# Nanobody substitutions against a SnoaL-like protein

The target is a SnoaL-like domain-containing protein from Erythrobacteraceae: MFRSHRGSPVSEALAFVAACNSRDAHALERLLAPQFTFTDSRGGVIEGVPAMLEALRAVRAVAPDLRVEIERHSSRGDTALLSGRSLTENADLACDTQWRAVVRDGKLVEWQAYGAPSEGSLVGLLSALVDAR

The starting nanobody, numbered sequentially, is: EVQLQASGGGFVQPGGSLRLSCAASGADVSDLFVGWFRQAPGKEREFVSAIGSASSGAHYYADSVKGRFTISRDNSKNTVYLQMNSLRAEDTATYYCAWIDLDAPDGYYVYWGQGTQVTVSS

In silico complex, binder last:
Amino acid sequence: MFRSHRGSPVSEALAFVAACNSRDAHALERLLAPQFTFTDSRGGVIEGVPAMLEALRAVRAVAPDLRVEIERHSSRGDTALLSGRSLTENADLACDTQWRAVVRDGKLVEWQAYGAPSEGSLVGLLSALVDAR
Amino acid sequence: EVQLQASGGGFVQPGGSLRLSCAASGADVSDLFVGWFRQAPGKEREFVSAIGSASSGAHYYADSVKGRFTISRDNSKNTVYLQMNSLRAEDTATYYCAWIDLDAPDGYYVYWGQGTQVTVSS
């Protein structure tokens, strides 16, 4: 139990990655602020917890092997910066390598992904839903 | 059984507008994750736009259509719309709507509507 790191931007960001990797909707409900936003590398935005959980169900359906591995992290103020890899057999979805997280009042309020996918990770995921059936 | 009917295609000059409709039966469209896809002759089907369930409120657009196309839902007509403005020749394709049920007990299902032809030509 990491009570000494409550509200730490890095520890909250790592918990978010772990919850996304395990598809843990209940962990996300505890970690995310109601006004949470997820922004992909092409500027696509998911607003709010229900939309984030819906996106996670889509990931489970079409890329169950998709996960993020964090290799380095740092923080300044309420912000964590992370870098690493996105891993999946679907190479079109494995493009994000950097992330910025903002934590306020012990809750994750912003998550921004960076990478160079041709269509962005959200659009790539939606395209894969069609192909996977 | 969910059934989708896409309509509203036609011929239009470059710079023109069309509105496509995807009418659903067998389910409440507010519960649906609905996508629009298109396929031009000799090309693979590509994603155009999607709207999440009403509880999610999410709207998605491919980069090639962002700013020109708008997806929306009208629950009173059980219909999802794709408003296409500033149309270009490269938007010429057969357009399909699809419902994606992400909450199915044994995975997910994709239900396809019939296509509607959009032709943009001067």

All structures and binding effects here are computational predictions, with no experimental measurements behind them.

## F33H/Y108N

Does the F33H/Y108N candidate bind the target more tightly than the starting design?

Prediction: No, binding is far weaker.

In the starting design, which remains the running best, Phe33 (CDR1) rests against target Glu54 and Leu126. Binder Tyr108 (CDR3) covers target Ala61, Val62, Leu129 and Ala132. Smaller, more polar replacements probably suit these largely nonpolar surfaces poorly, and no reliable pose emerges.

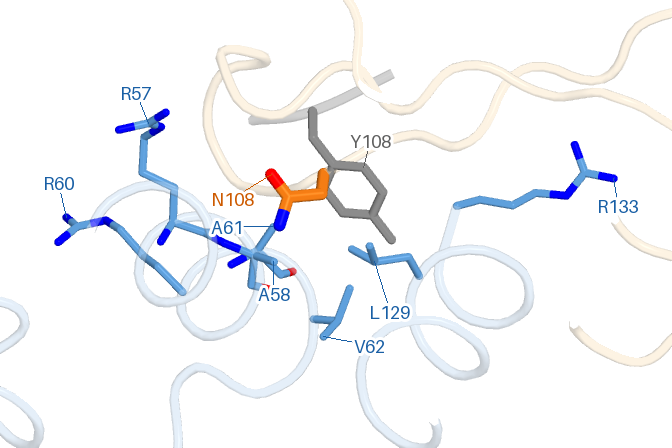
Y108N overlaid on the starting pose near target Ala61, Val62 and Leu129, with the old side chain gray, the new one orange and target residues blue. These views use one predicted model apiece and draw its polar contacts as dashes; a bond that most other predictions lack is treated as absent in the text.

## F33N/V110W

Does F33N/V110W gain or lose affinity relative to the running best?

Prediction: It loses a great deal.

Asparagine removes the binder's ring at position 33, while tryptophan adds bulk in CDR3, where Val110 only grazes target Leu129 and Arg133. The complex cannot be modelled with confidence, and either substitution could be responsible.

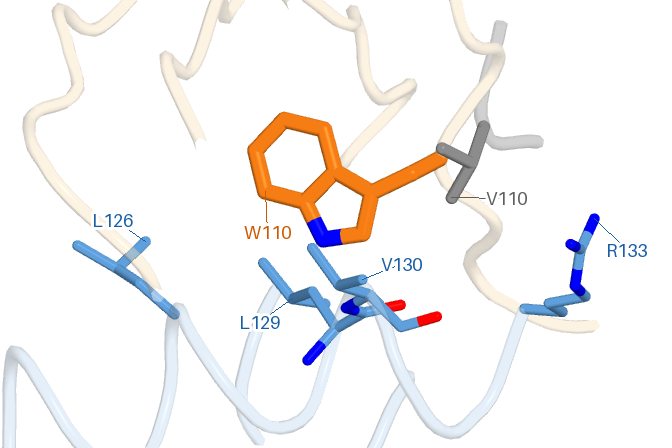
V110W overlaid on the starting pose near target Leu129, Val130 and Arg133.

## G52I/I100L

Is there any binding benefit from G52I/I100L?

Prediction: None, the pair is a major liability.

Binder Gly52 (CDR2) lies just within reach of target Glu54 and may lack room for a branched side chain. Binder Ile100 (CDR3) packs against target Leu129, and leucine offers the same volume in a different shape. Without a dependable pose, the cause stays uncertain.

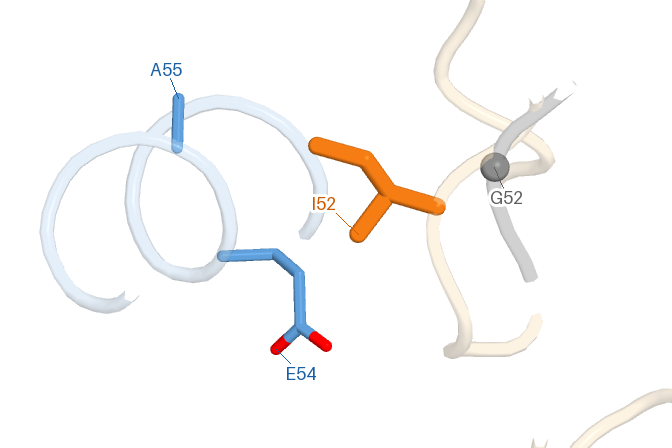
G52I beside target Glu54 and Ala55.

## S53G/L102F

What is the expected affinity change for S53G/L102F?

Prediction: An increase.

In the binder's CDR3, Leu102 touches target Arg57, Ala58 and Leu129. Phenylalanine keeps the last two and reaches Ala61 and Val62, plausibly covering this nonpolar helical surface better. Binder Gly53 (CDR2) retains a backbone hydrogen bond to target Glu54 but loses serine's additional bond. Elsewhere, binder Asp103 gains a salt bridge to target Arg60. Both substitutions carry forward.

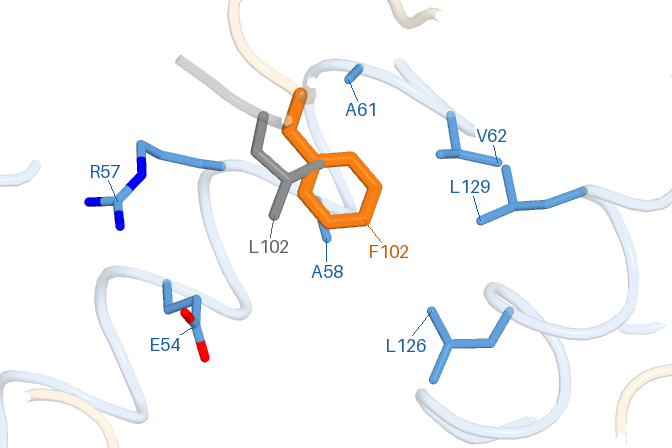
L102F among target Arg57, Ala58, Ala61, Val62 and Leu129.

## V29F/S55V

If V29F/S55V were the only difference from the running best, would binding remain the same?

Prediction: No, it would increase.

Binder Ser55 (CDR2) hardly meets target Pro50, whereas valine settles against its ring, a natural nonpolar pairing. Binder position 29 (CDR1) has no consistent target contact before or after, so any contribution is probably indirect. The binder's framework Arg45 also picks up target Val130. This becomes the running best.

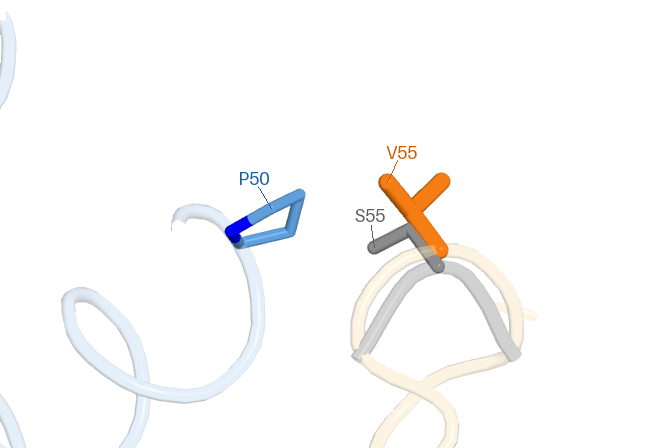
S55V beside target Pro50.

## I100L/F102L

Is I100L/F102L a good or bad idea for predicted binding?

Prediction: A bad idea, as binding drops sharply.

Binder Phe102 in the running best spans target Arg57, Ala58, Ala61 and Val62. Leucine packs only against Ala58, and a new backbone hydrogen bond with target Arg60 apparently fails to compensate. Binder Leu100 still meets target Leu129, so contacts reveal little about its role.

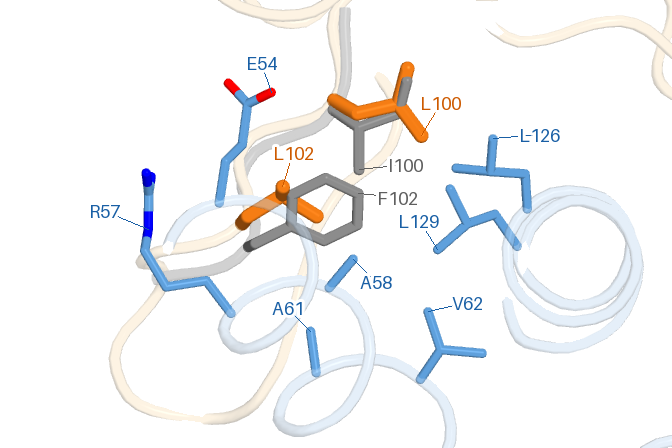
I100L/F102L near target Ala58, Ala61, Val62 and Leu129.

## V55S/F102L

Does V55S/F102L bind more tightly than the running best?

Prediction: No, binding is weaker.

Both reversions give up nonpolar contact. Binder Ser55 merely brushes target Pro50, and binder Leu102 keeps only target Ala58 from phenylalanine's patch. Their separate costs cannot be distinguished.

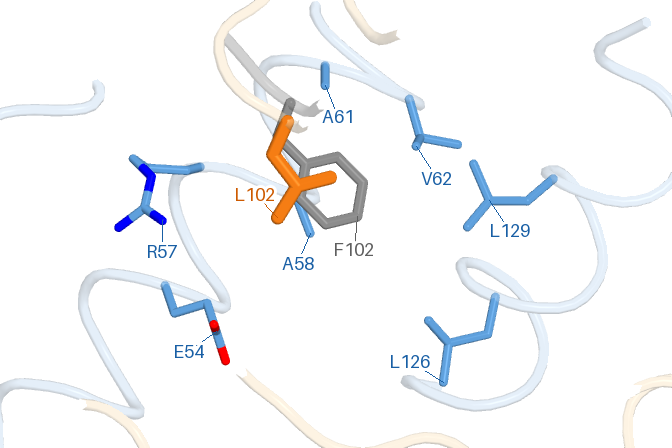
F102L near target Arg57, Ala58, Ala61 and Val62.

## D103S/Y109L

Does affinity rise or fall with D103S/Y109L?

Prediction: It falls.

Both positions lie in the binder's CDR3. Neutral serine cannot reproduce Asp103's salt bridge to target Arg57, a likely source of the loss. Leucine also gives up Tyr109's faint contact with target Arg133. A new hydrogen bond from binder Lys66 to the backbone of target Arg42 does not rescue the candidate.

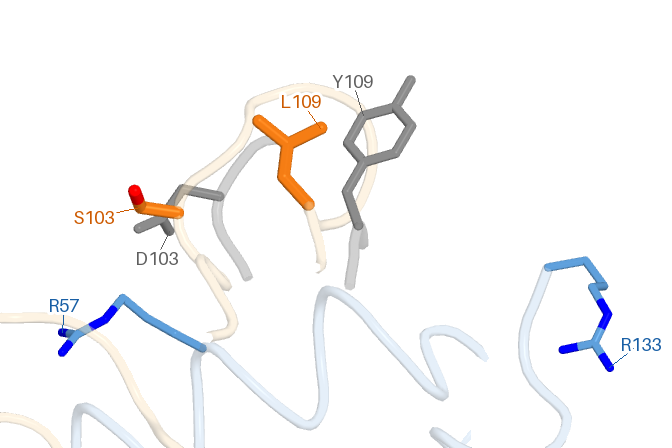
D103S/Y109L near target Arg57 and Arg133.

## Y108H/Y109V

Does Y108H/Y109V bring any binding benefit?

Prediction: No, it does substantial harm.

Binder His108 touches target Ala61 and hydrogen-bonds to its backbone, but abandons tyrosine's contacts with Val62, Leu129 and Ala132. Binder Val109 makes no lasting contact, and binder Phe102 loses target Val62. One polar bond seems a poor exchange for this much nonpolar packing.

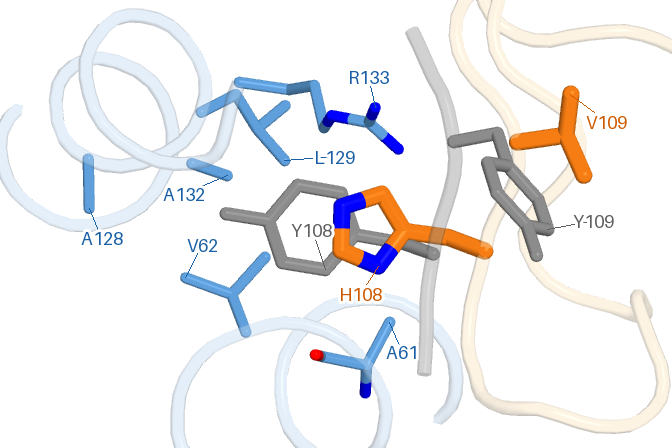
Y108H/Y109V near target Ala61, Val62, Leu129 and Arg133.

## G53S/F102L

How is G53S/F102L expected to change affinity?

Prediction: With a large decrease.

Binder Ser53 restores the additional hydrogen bond to target Glu54. Binder Leu102 touches target Ala58 and Leu129 but misses Arg57, Ala61 and Val62. Since serine adds an interaction, the missing ring is the likelier cause.

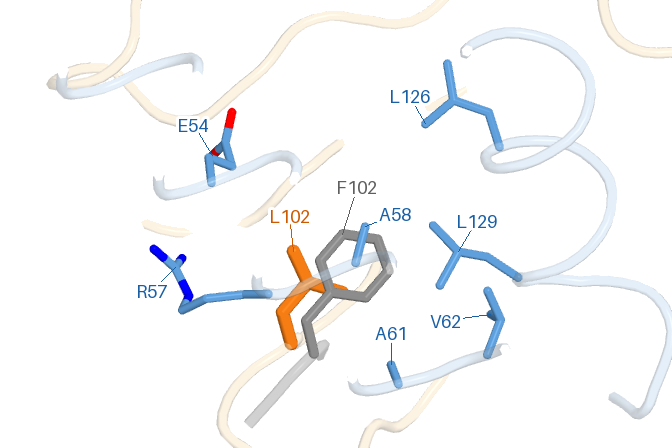
F102L near target Ala58, Ala61, Val62 and Leu129.

## G53R/V55W

Would binding stay the same with G53R/V55W?

Prediction: No, it would decrease greatly.

Binder Arg53 keeps the backbone bond to target Glu54 but brings positive charge near target Arg57, probably causing repulsion. Binder Trp55, despite its size, only skims target Pro50 and Glu54, losing valine's closer fit. Binder Phe102 also loses contact with target Arg57.

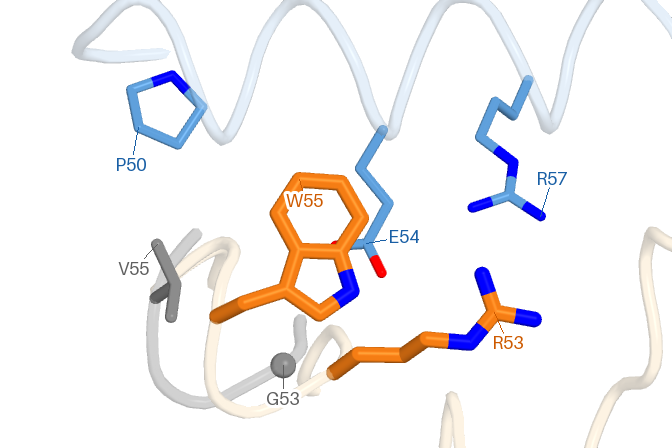
G53R/V55W near target Pro50, Glu54 and Arg57.

## F33Y/F102Q

Is F33Y/F102Q good or bad for modelled binding?

Prediction: Bad, with a steep drop.

Tyrosine adds a hydroxyl to the binder ring beside target Glu54 and Leu126. Glutamine replaces the ring covering target Ala58, Ala61 and Val62 with a polar amide. Both may disrupt nonpolar packing, but no trustworthy pose is available to check.

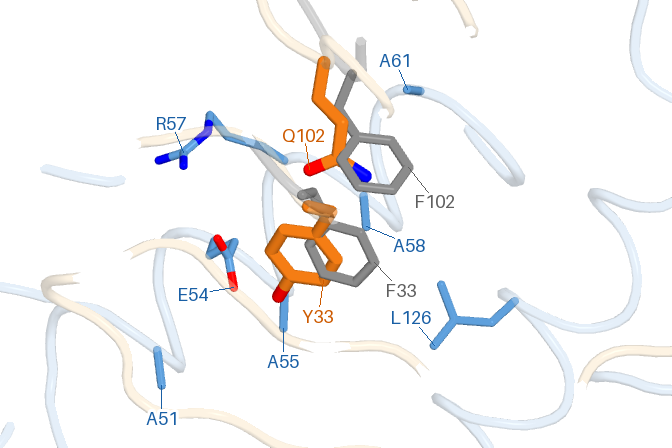
F33Y/F102Q overlaid on the running best's pose near target Glu54, Ala58, Ala61 and Leu126.

## F102I/Y109W

Does F102I/Y109W hold the target more tightly than the running best?

Prediction: No, much more weakly.

Binder Ile102 keeps target Arg57 and Ala58 but falls short of Ala61 and Val62, suggesting that reach matters alongside hydrophobicity. Binder Trp109 finds no stable partner, losing tyrosine's light touch on target Arg133.

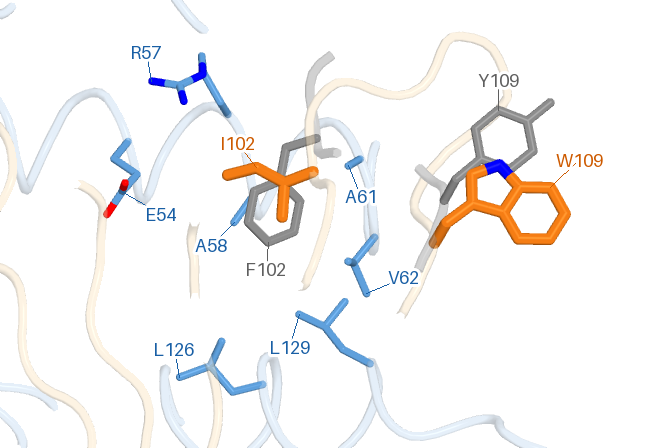
F102I/Y109W with target Arg57, Ala58, Ala61 and Val62.

## F33Y/F102L

Is affinity gained or lost with F33Y/F102L?

Prediction: It is lost, by a wide margin.

No convincing pose forms to replace the contacts of the two binder phenylalanines. Other candidates with Leu102 retain a pose, which casts suspicion on Tyr33. The space beside target Glu54 and Leu126 may not accommodate even an added hydroxyl.

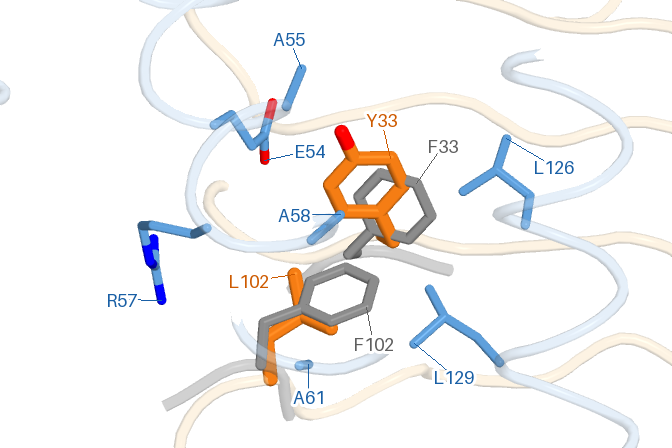
F33Y/F102L near target Glu54, Ala58, Ala61 and Leu126.

## S56N/I100L

Is anything gained for binding from S56N/I100L?

Prediction: No, the combination is a serious liability.

Binder Ser56 (CDR2) fits against target Ala51 and hydrogen-bonds to Glu54, where asparagine may be too large. The pose is unreliable, leaving that idea unconfirmed. This is also another poor result with binder Leu100 in place of the isoleucine facing target Leu129, though it always comes with a second substitution.

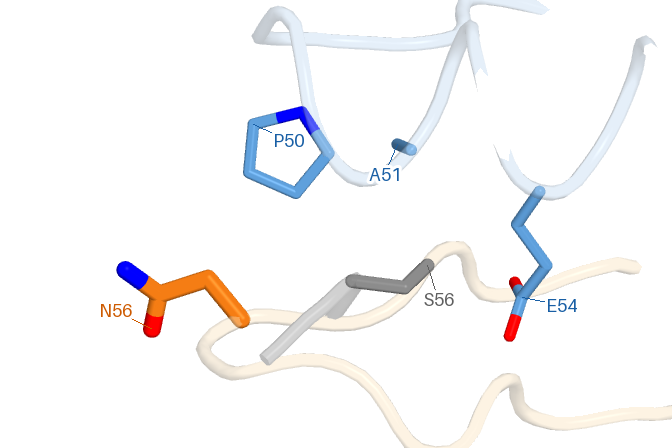
S56N overlaid on the running best's pose near target Pro50, Ala51 and Glu54.

## G53S/H59M

What affinity change is expected from G53S/H59M?

Prediction: An increase.

Binder Ser53 regains its second hydrogen bond to target Glu54, this time with binder Phe102 intact. In the binder's CDR2, His59 has no regular contact, while methionine lightly touches Val45 on a target strand. Either could help, and the result suggests that the earlier S53G/L102F gain owes more to phenylalanine than to glycine. Both substitutions enter the running best.

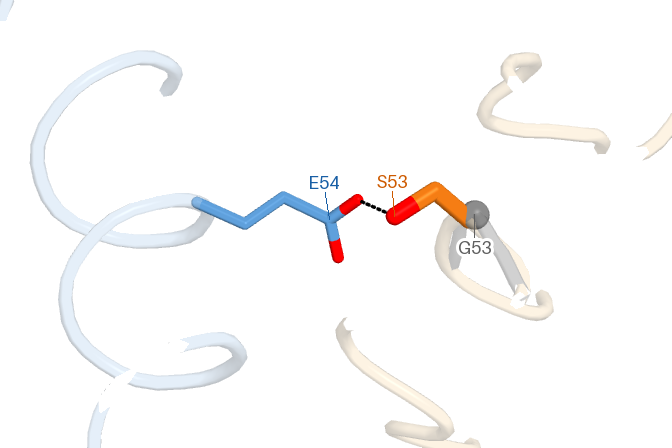
G53S beside target Glu54.

## V34I/Y108P

Would V34I/Y108P leave binding unchanged?

Prediction: No, binding would increase.

Binder Pro108 preserves tyrosine's packing against target Ala61, Val62 and Leu129, so this site appears to need nonpolar coverage more than an aromatic ring. Proline may also favorably shape CDR3: binder Tyr109 now packs against target Arg133, and binder Val110 forms a backbone-to-backbone hydrogen bond with that residue. Binder position 34 (CDR1) makes no steady target contact as valine or isoleucine, though an indirect contribution is possible. Both substitutions are kept.

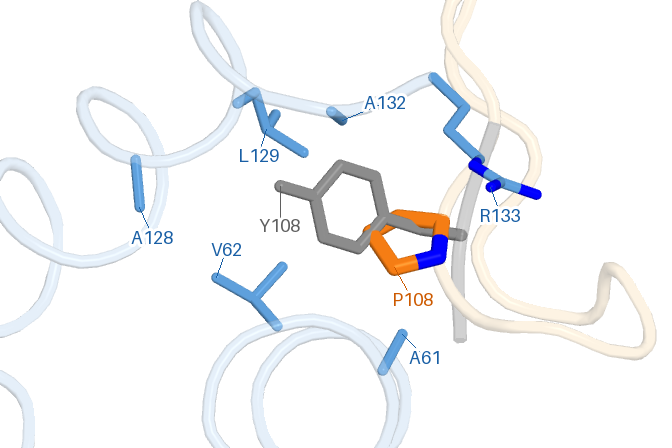
Y108P near target Ala61, Val62, Leu129 and Arg133.

## What this target wants from a binder

The overall best design carries V29F/V34I/S55V/H59M/L102F/Y108P. It has a confidently modelled interface and is predicted to bind far better than the start.

Its sequence is: EVQLQASGGGFVQPGGSLRLSCAASGADFSDLFIGWFRQAPGKEREFVSAIGSAVSGAMYYADSVKGRFTISRDNSKNTVYLQMNSLRAEDTATYYCAWIDFDAPDGPYVYWGQGTQVTVSS

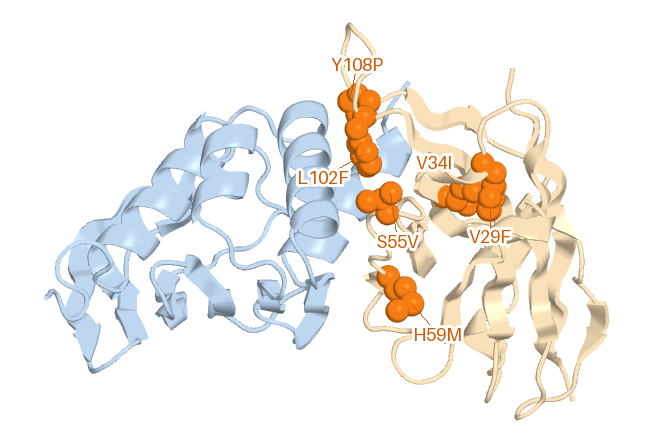
The final complex, with the target pale blue, the binder pale orange and side chains that differ from the start as orange spheres.

The predictions favor broad nonpolar coverage of the target's helices. Binder Phe102 and Pro108 share target Ala61, Val62 and Leu129, with Ile100 also against Leu129. Binder Phe33 meets target Glu54 and Leu126, and a compact binder Val55 fits target Pro50. The binder's framework contributes too: Phe37, Phe47 and Tyr60, none of them varied here, cover the target helix from Leu122 to Val130.

Around that packing, the predictions favor well-placed polar partners. The binder's small Ser53 and Ser56 hydrogen-bond to target Glu54, its acidic Asp103 and Asp63 pair with target Arg57 and Arg42 respectively, and its Val110 backbone bonds to target Arg133.

The modelled results argue against replacing binder Phe33 or Phe102, putting polar residues at binder position 108, or swapping Ile100 for leucine. They also discourage extra bulk at binder positions 52 and 56, tryptophan at 55, and positive charge or loss of the binder's aspartate near target Arg57. Because every candidate changes two residues, these preferences are inferences, best supported where the same pattern recurs with different partners.